A glutamate on a helix of the target, an ATP-binding cassette domain-containing protein, holds its negative charge close to an arginine and a patch of nonpolar side chains. The binder is a nanobody of 126 residues. The structures and outcomes described here come from a structural model, so they are plausible predictions that no experiment has checked.

Target sequence: MTKTLAVSGITRSFRGVKALVGVDLTVTSGAVLGLIGPNGAGKSTLVNIISGYDRPDTGTVTMDGVDVTRTDARTKARNGLARTFQHGHTYHGLSVRENIEVAALGTGRRRAEARRRATELMERLGIADRANQLAAALPHGTERRLGVARALAIEPRYLLLDEPAAGLNEGEIGEFGDVVRSIAAEGTGVLLIDHNIRLIMAVCDTIHVVVQGKSFLEGTPETVQRSEALAEAYLGRSGRAHDAA

Starting nanobody: QVQLQESGGGLVAAGGSLRLSCAASGNISSIGRMGWYRQAPGKERELVASISRDGKTLYADSVKGRFTISRDNAKNTVYLAMASLKPEDTAVYYCAASRRDGYPLLFVYGLSVAYWGQGTQVTVSS

Here is the predicted structure of the unmutated complex.
Amino acid sequence: MTKTLAVSGITRSFRGVKALVGVDLTVTSGAVLGLIGPNGAGKSTLVNIISGYDRPDTGTVTMDGVDVTRTDARTKARNGLARTFQHGHTYHGLSVRENIEVAALGTGRRRAEARRRATELMERLGIADRANQLAAALPHGTERRLGVARALAIEPRYLLLDEPAAGLNEGEIGEFGDVVRSIAAEGTGVLLIDHNIRLIMAVCDTIHVVVQGKSFLEGTPETVQRSEALAEAYLGRSGRAHDAA
Amino acid sequence: QVQLQESGGGLVAAGGSLRLSCAASGNISSIGRMGWYRQAPGKERELVASISRDGKTLYADSVKGRFTISRDNAKNTVYLAMASLKPEDTAVYYCAASRRDGYPLLFVYGLSVAYWGQGTQVTVSS
């Protein structure tokens, strides 16, 4: 009944270095799941695997009951999994409006529908005043909002937001948090990865914590903020296999 | 307002010991976690140890087994006993405290530190 994007038992090694050693998480339709962890915990590798830019060594990725573990990123996007990127992936020679319209047209919309969608999304993300500017000329914070608008243009069932608040001031972060909550309220399952711990704690329904490539803790923002074990893990730098506990 | 006053810093030979003290005054009923940060030249300030009102301690890996944090709630004072000191421990040490509702994770990030001391220099010679 409830629609989910889930990973189970995900592992991944690179030349003997174990980046992921067992991750289980579930993004539920209509909810915001935060993904946090110390630097080097495996968050980027996990997002690449979920989105189809990398394959796991073992484990599965399931989208609404369908095994999509080996499905590439393009096919996942057509099937409703959209992702933003920390850098790039906008058409620099196109305007803000044109970037969003192209994404909307890619879903099979007619030109008039794509234009209306682009207008709606530019207003929603607070970038309408820059509609005719080239993407190449945008400040980094505005370029990130354009990336979110492009991802939303395909009307995704699941949205992966990879550090979307980087470069935003406190007021902009608050406004962006409201946008994220509104996206989830419309039924989209959201995975939010960001270094801004206050944004994570304010916006997410549930937070999943990865430490040293492994699922460490999952809970509400209150539970996570109270965890002495997690606070200690952020202070510690144990890379040895026998330092668990 | 709360004020934090550190004492006990100084110069010590490698392998030696020091004990830092931090006394809190003012609106002390508002204080939650207390702890010690340090900042070495050219480095960012980092949490060394913290202690909750009920005595739960956290230590950075670099000091585990060598440093002990303790707290005397009657005197509103936190202590850092430092043993087996290394030249790498050379830094300005800052007392820090959160409000009562401060969270351990946010304290590690420095986000729930409401009060800072002025700092005390610890220098460990080779």

Numbering runs sequentially along each chain, not by an antibody scheme. Each step alters the baseline, the best design so far.

## Step 1: G102D

Gly102, in the binder's CDR3, has no lasting contact with the target. If G102D is tested, it should come out far ahead of the baseline, and it is carried forward. Asp102 gains a backbone hydrogen bond with target Arg226, though it lies near the like-charged Glu228. Replacing a flexible glycine may steady the loop enough to outweigh that repulsion.

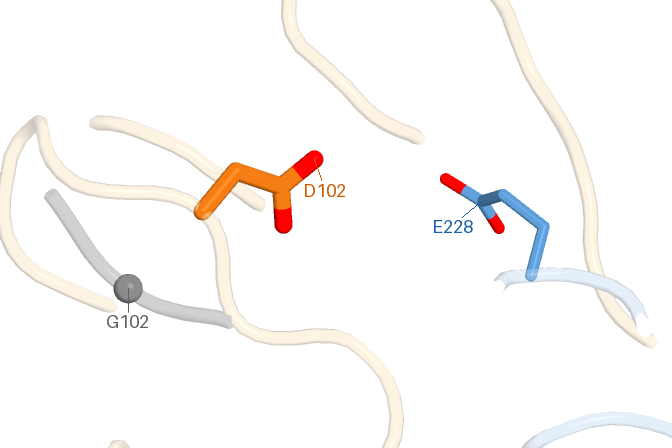
G102D near target Glu228, with the old binder laid onto the new pose, the old residue gray, the new orange and the target blue. The close-ups each come from a single predicted structure, whose polar contacts are dashed; the description keeps to bonds found in a majority of the models.

## Step 2: R33Q

Arg33, in CDR1, forms a salt bridge with target Glu228. Against the baseline, R33Q likely loses heavily on binding, and arginine stays. The model finds no reliable placement for this variant. Glutamine is polar but neutral, so the missing charge is a plausible cause.

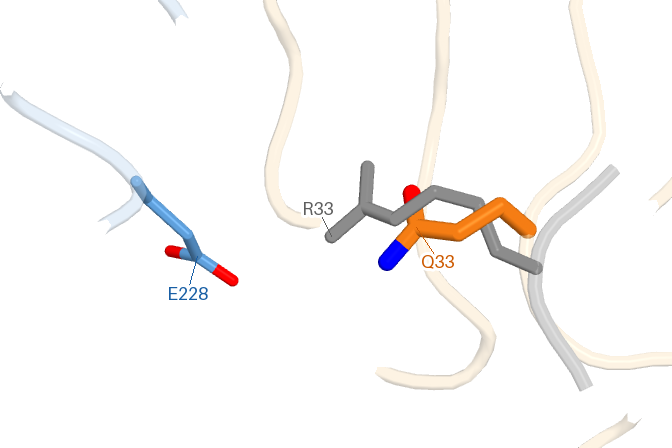
R33Q beside target Glu228.

## Step 3: L105F

Leu105, in CDR3, rests against target Gln225, Leu230 and Tyr234, and its backbone hydrogen-bonds to that of Gln225. The L105F variant is predicted to gain affinity and becomes the baseline. Phe105 keeps these contacts and also reaches target Ile36, Ile197, Met201 and Val224, suggesting that the ring fills a nonpolar pocket more completely. Binder Tyr103 meanwhile shifts its hydrogen bond from target Glu222 to Arg226.

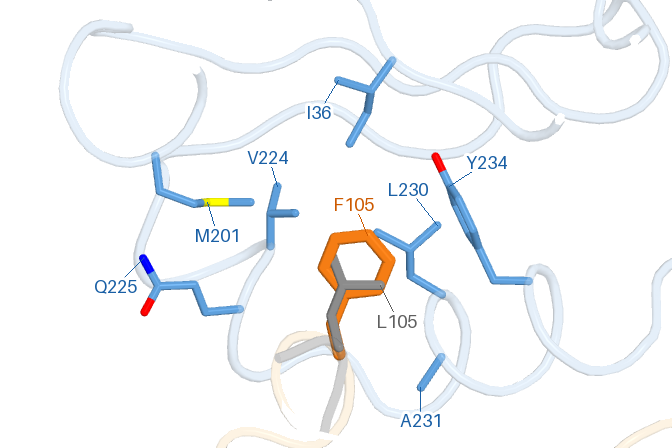
L105F among target Ile36, Met201, Val224, Leu230 and Tyr234.

## Step 4: P104S

Pro104, in CDR3, lies against target Arg226 and Glu228. Under P104S, predicted binding is far worse, so proline stays. Serine makes a backbone hydrogen bond with target Gln225 but leaves Arg226, and binder Arg33 and Lys64 lose their salt bridges. Proline's ring probably holds the loop in a shape that suits the site.

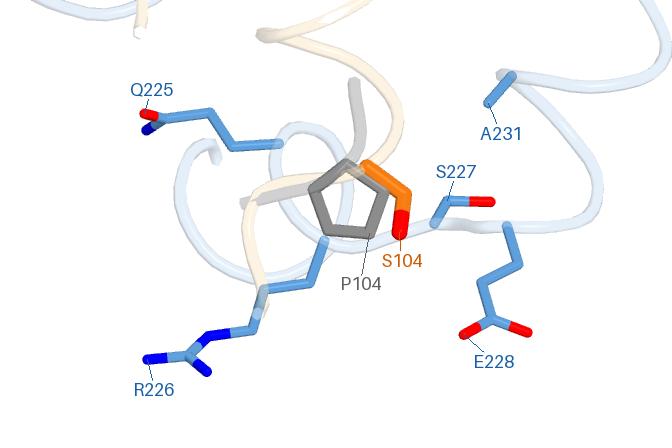
P104S near target Gln225, Arg226 and Glu228.

## Step 5: R33V

R33V puts a small, branched side chain in place of the arginine paired with target Glu228. If tested, it should fall far behind the baseline, which stands. The variant cannot be placed on the target with confidence. Valine has neither the reach nor the charge for the salt bridge, which may explain the loss.

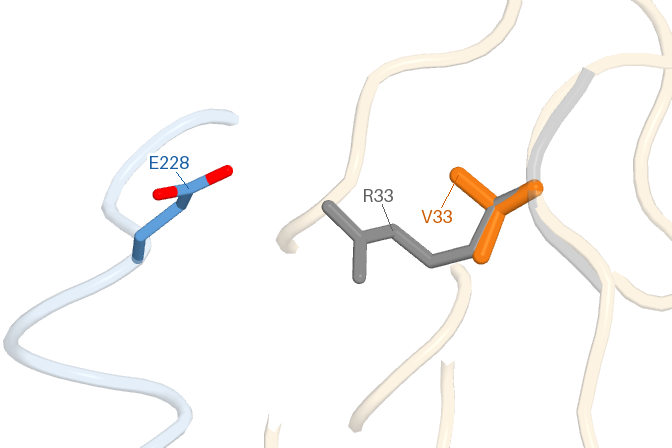
R33V and target Glu228, with the variant laid onto the earlier design's pose.

## Step 6: D102I

Binder Asp102 has a backbone hydrogen bond with target Arg226 and sits near Glu228. Against the baseline, D102I likely loses a great deal of binding, and aspartate is kept. No dependable arrangement of the complex emerges. Simply replacing glycine is apparently not enough, and this charged neighborhood may need a polar side chain.

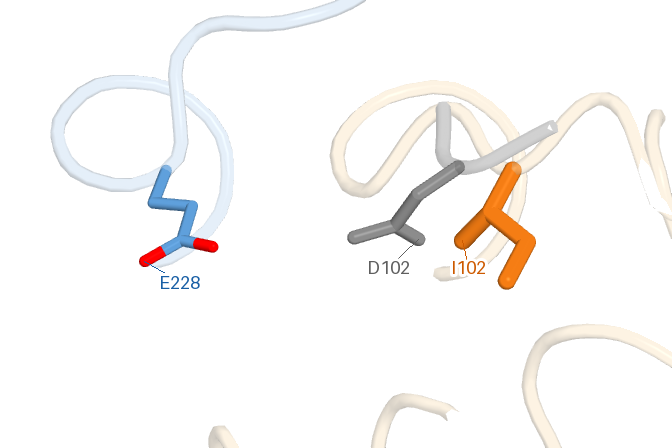
D102I near target Glu228.

## Step 7: K56S, D101E and Y103V

Lys56, in CDR2, touches target Glu228. In CDR3, Asp101 makes no steady contact, while Tyr103 leans on target Gln225 and hydrogen-bonds to Arg226. The variant with K56S, D101E and Y103V is expected to lose affinity and is set aside.

Ser56 hydrogen-bonds to Glu228, Glu101 stays unengaged, and Val103 touches only Gln225. Binder Asp102 trades its backbone hydrogen bond for a salt bridge with Arg226. The loss cannot be assigned to any one substitution.

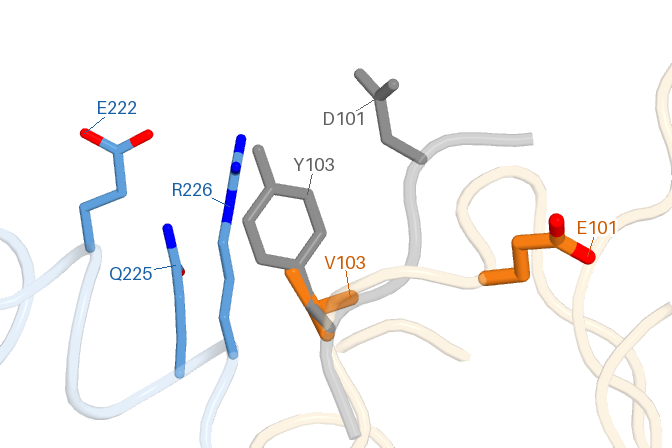
Y103V and D101E with target Glu222, Gln225 and Arg226.

## Step 8: L106F

Leu106, in CDR3, touches target Gln225. Under L106F, modelled binding is much worse, and leucine remains. The ring reaches target Ile197 as well, but binder Asp102 loses its backbone hydrogen bond with Arg226. A second phenylalanine beside Phe105 may disturb the loop's fit.

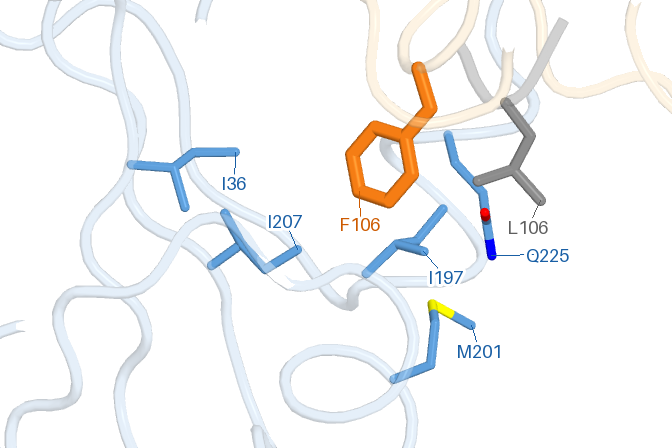
L106F near target Ile197, Met201 and Gln225.

## Step 9: R33I

R33I exchanges the binder's salt bridge to target Glu228 for a nonpolar side chain. If tested, it should come out behind the baseline, so it is dropped. Ile33 finds no stable partner, and binder Tyr103 moves its hydrogen bond from target Arg226 to Glu222. Lost charge is again a likely cost, though the contacts do not explain why isoleucine fares less badly than valine.

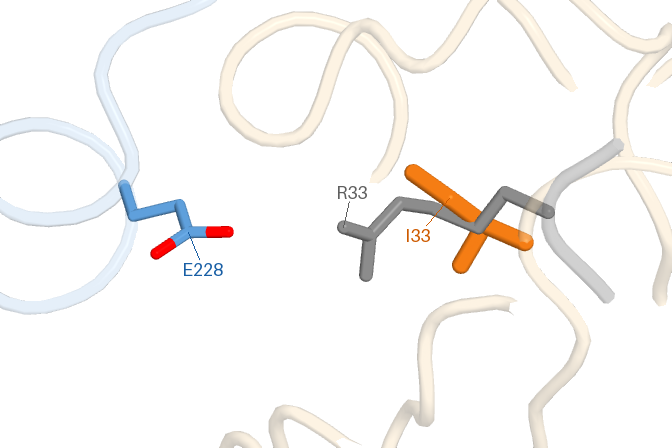
R33I beside target Glu228.

## Step 10: D102G, L106I and V108L

In CDR3, Asp102 hydrogen-bonds with target Arg226, Leu106 touches Gln225, and Val108 sits on Ala231 and Leu235. Against the baseline, the combination of D102G, L106I and V108L likely loses by a wide margin on binding, and none is kept.

Gly102 disengages, Ile106 still touches Gln225, and Leu108 retains only Leu235. The binder shifts, taking its framework residues Leu47 and Asp61 off the target. Undoing step 1 probably contributes, but the other substitutions may too.

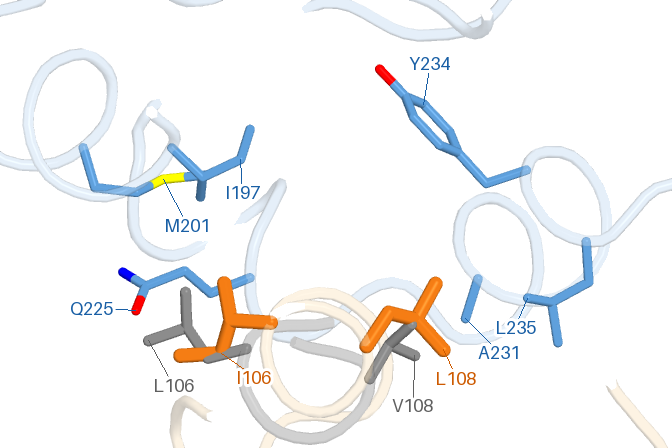
V108L and L106I with target Gln225, Ala231, Tyr234 and Leu235.

## Step 11: R33Y

R33Y offers a large ring and a hydroxyl where binder Arg33 pairs with target Glu228. The variant is predicted to lose much of its affinity, leaving the baseline unchanged. Tyr33 makes no persistent contact. With all four neutral replacements behind, size and polarity seem unable to stand in for positive charge in these designs.

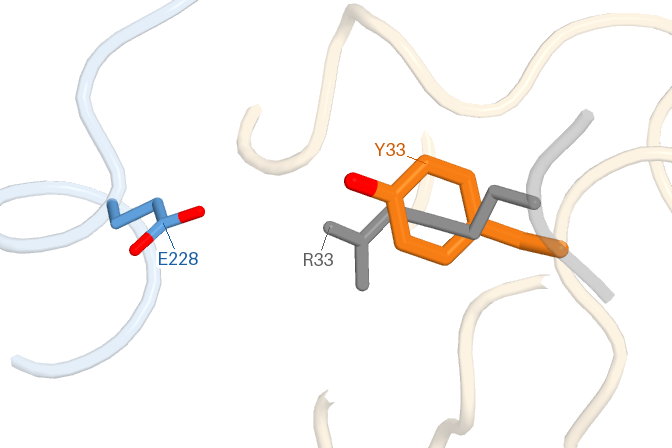
R33Y beside target Glu228.

## Step 12: K56S, Y103V and L111S

Binder Lys56 touches target Glu228, Tyr103 meets Gln225 and Arg226, and Leu111, in CDR3, lies on Ile197 and Arg198. Under K56S, Y103V and L111S, predicted binding is better, and all three enter the baseline.

Ser56 hydrogen-bonds to Glu228, and Val103 keeps Gln225. Ser111 gains a backbone hydrogen bond with Arg198 and a hydrogen bond to Asp243, in a target loop. Binder Arg100 and Asp102 form salt bridges with target Glu222 and Arg226, respectively, while Arg33 and Lys64 lose theirs. The Arg33 bridge thus appears dispensable in this arrangement.

Step 7 shares two of these substitutions, so the difference lies in adding L111S, omitting D101E, or both. Serine's new polar contacts make it a plausible contributor.

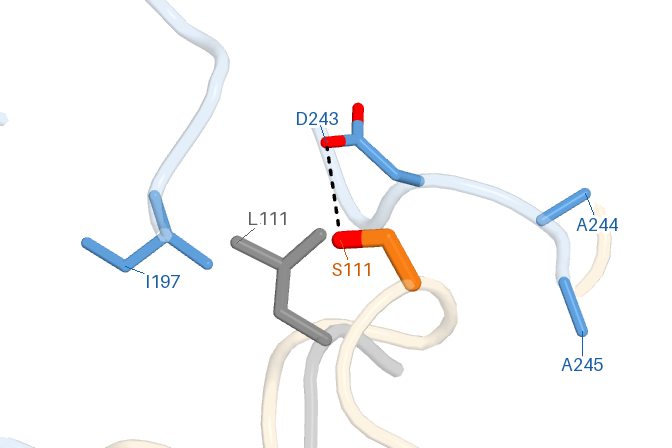
L111S near target Ile197 and Asp243, with the old binder laid onto the new pose.

## Step 13: F105L

Binder Phe105 now contacts target Ile36, Met201, Val224, Gln225, Leu230, Ala231 and Tyr234. If F105L is tested, it should trail the baseline, so phenylalanine stays. Leucine keeps the backbone hydrogen bond with Gln225 but no longer reaches Ile36, Met201 or Ala231. As in step 3, the pocket seems to prefer the larger side chain.

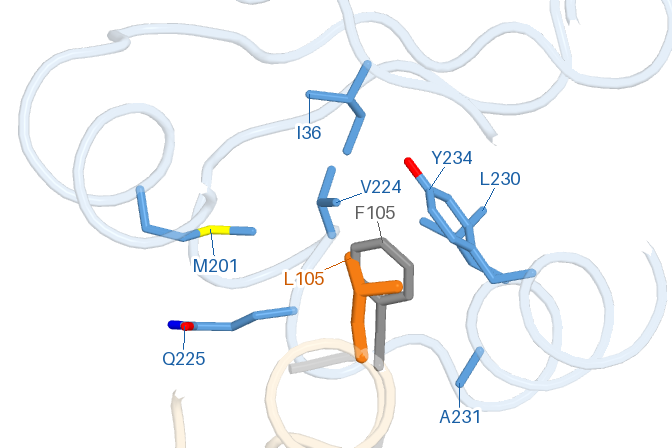
F105L among target Ile36, Met201, Val224, Ala231 and Tyr234.

## Step 14: P104I

Binder Pro104 still rests on target Arg226 and Glu228. Against the baseline, P104I likely loses badly on binding and is discarded. Isoleucine keeps both contacts, adds Ala231 and bonds to the Gln225 backbone, yet binder Ser56 and Ser111 lose their hydrogen bonds to target Glu228 and Asp243. Since polar and nonpolar replacements both fall short, proline's backbone constraint is probably what matters.

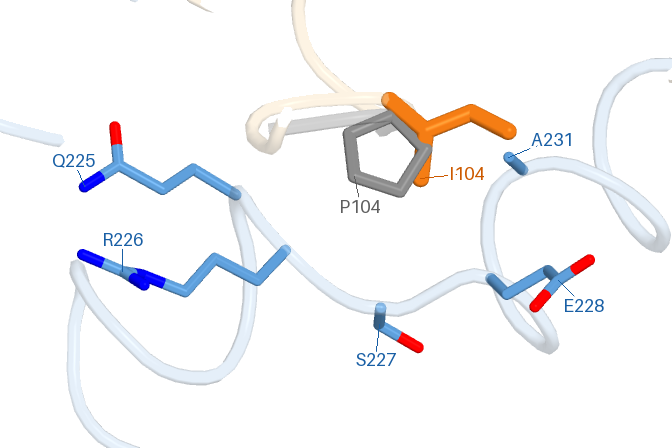
P104I near target Gln225, Arg226, Glu228 and Ala231.

## Step 15: L106I

Binder Leu106 now touches target Ile197 and Gln225. The L106I variant is expected to lose affinity, and leucine is retained. Isoleucine exchanges Gln225 for Met201, and binder Ser111 parts from target Asp243. Together with L106F, this suggests that the position depends on leucine's particular shape.

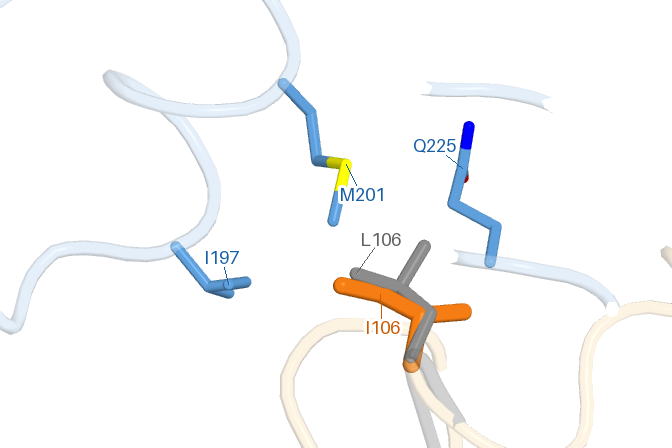
L106I with target Ile197, Met201 and Gln225.

## Step 16: F105V

F105V shrinks the binder side chain that spans the pocket from target Ile36 to Tyr234. Under this substitution, computed binding is worse, and the baseline holds. Valine keeps the backbone hydrogen bond but touches only Gln225, Leu230 and Ala231, and binder Ser111 again leaves target Asp243. The pocket is probably underfilled.

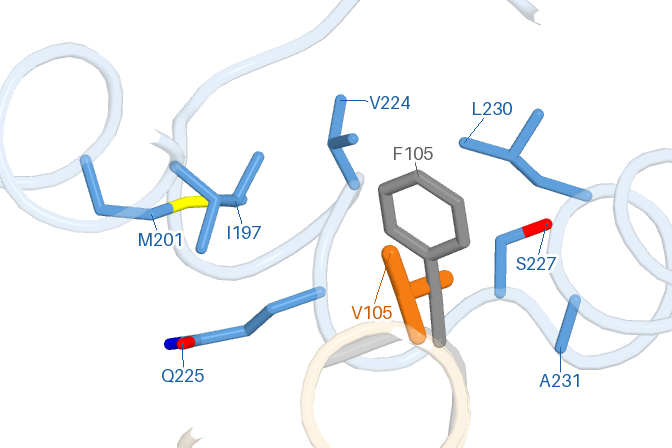
F105V among target Met201, Val224, Gln225, Leu230 and Ala231.

## What the predictions favor

The best design is that of step 12, carrying K56S, G102D, Y103V, L105F and L111S. It is predicted to bind far better than the starting nanobody, with a confidently modelled interface.

Final nanobody: QVQLQESGGGLVAAGGSLRLSCAASGNISSIGRMGWYRQAPGKERELVASISRDGSTLYADSVKGRFTISRDNAKNTVYLAMASLKPEDTAVYYCAASRRDDVPFLFVYGSSVAYWGQGTQVTVSS

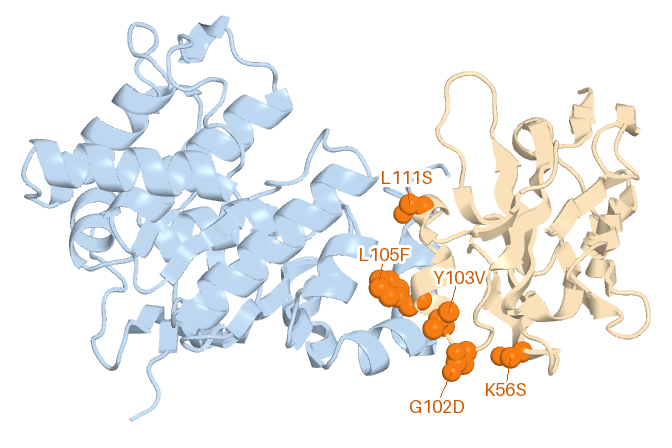
The final complex, with the target pale blue, the binder pale orange and side chains that differ from the start as orange spheres.

The predictions favor an interface carried mainly by CDR3. Binder position 105 needs a large nonpolar side chain, phenylalanine among those tried, in the pocket lined by target Ile36, Met201, Val224, Leu230 and Tyr234. Proline at 104 and leucine at 106 flank it best, while Val108 and Tyr109 cover neighboring nonpolar surface.

Around that core, the model favors polar partners: binder Asp102 for target Arg226, and Arg100 for Glu222. Ser56 at target Glu228 and Ser111 at Asp243 are supported only as a set with Val103. Arg33 is worth keeping, although its salt bridge is absent from the final model and no replacement is tried in that design.

The choices to avoid are neutral residues at 33, glycine or isoleucine at 102, replacing Pro104, smaller side chains at 105, and phenylalanine or isoleucine at 106. As P104I and L106F show, an added local contact can come with weaker predicted binding when hydrogen bonds are lost elsewhere.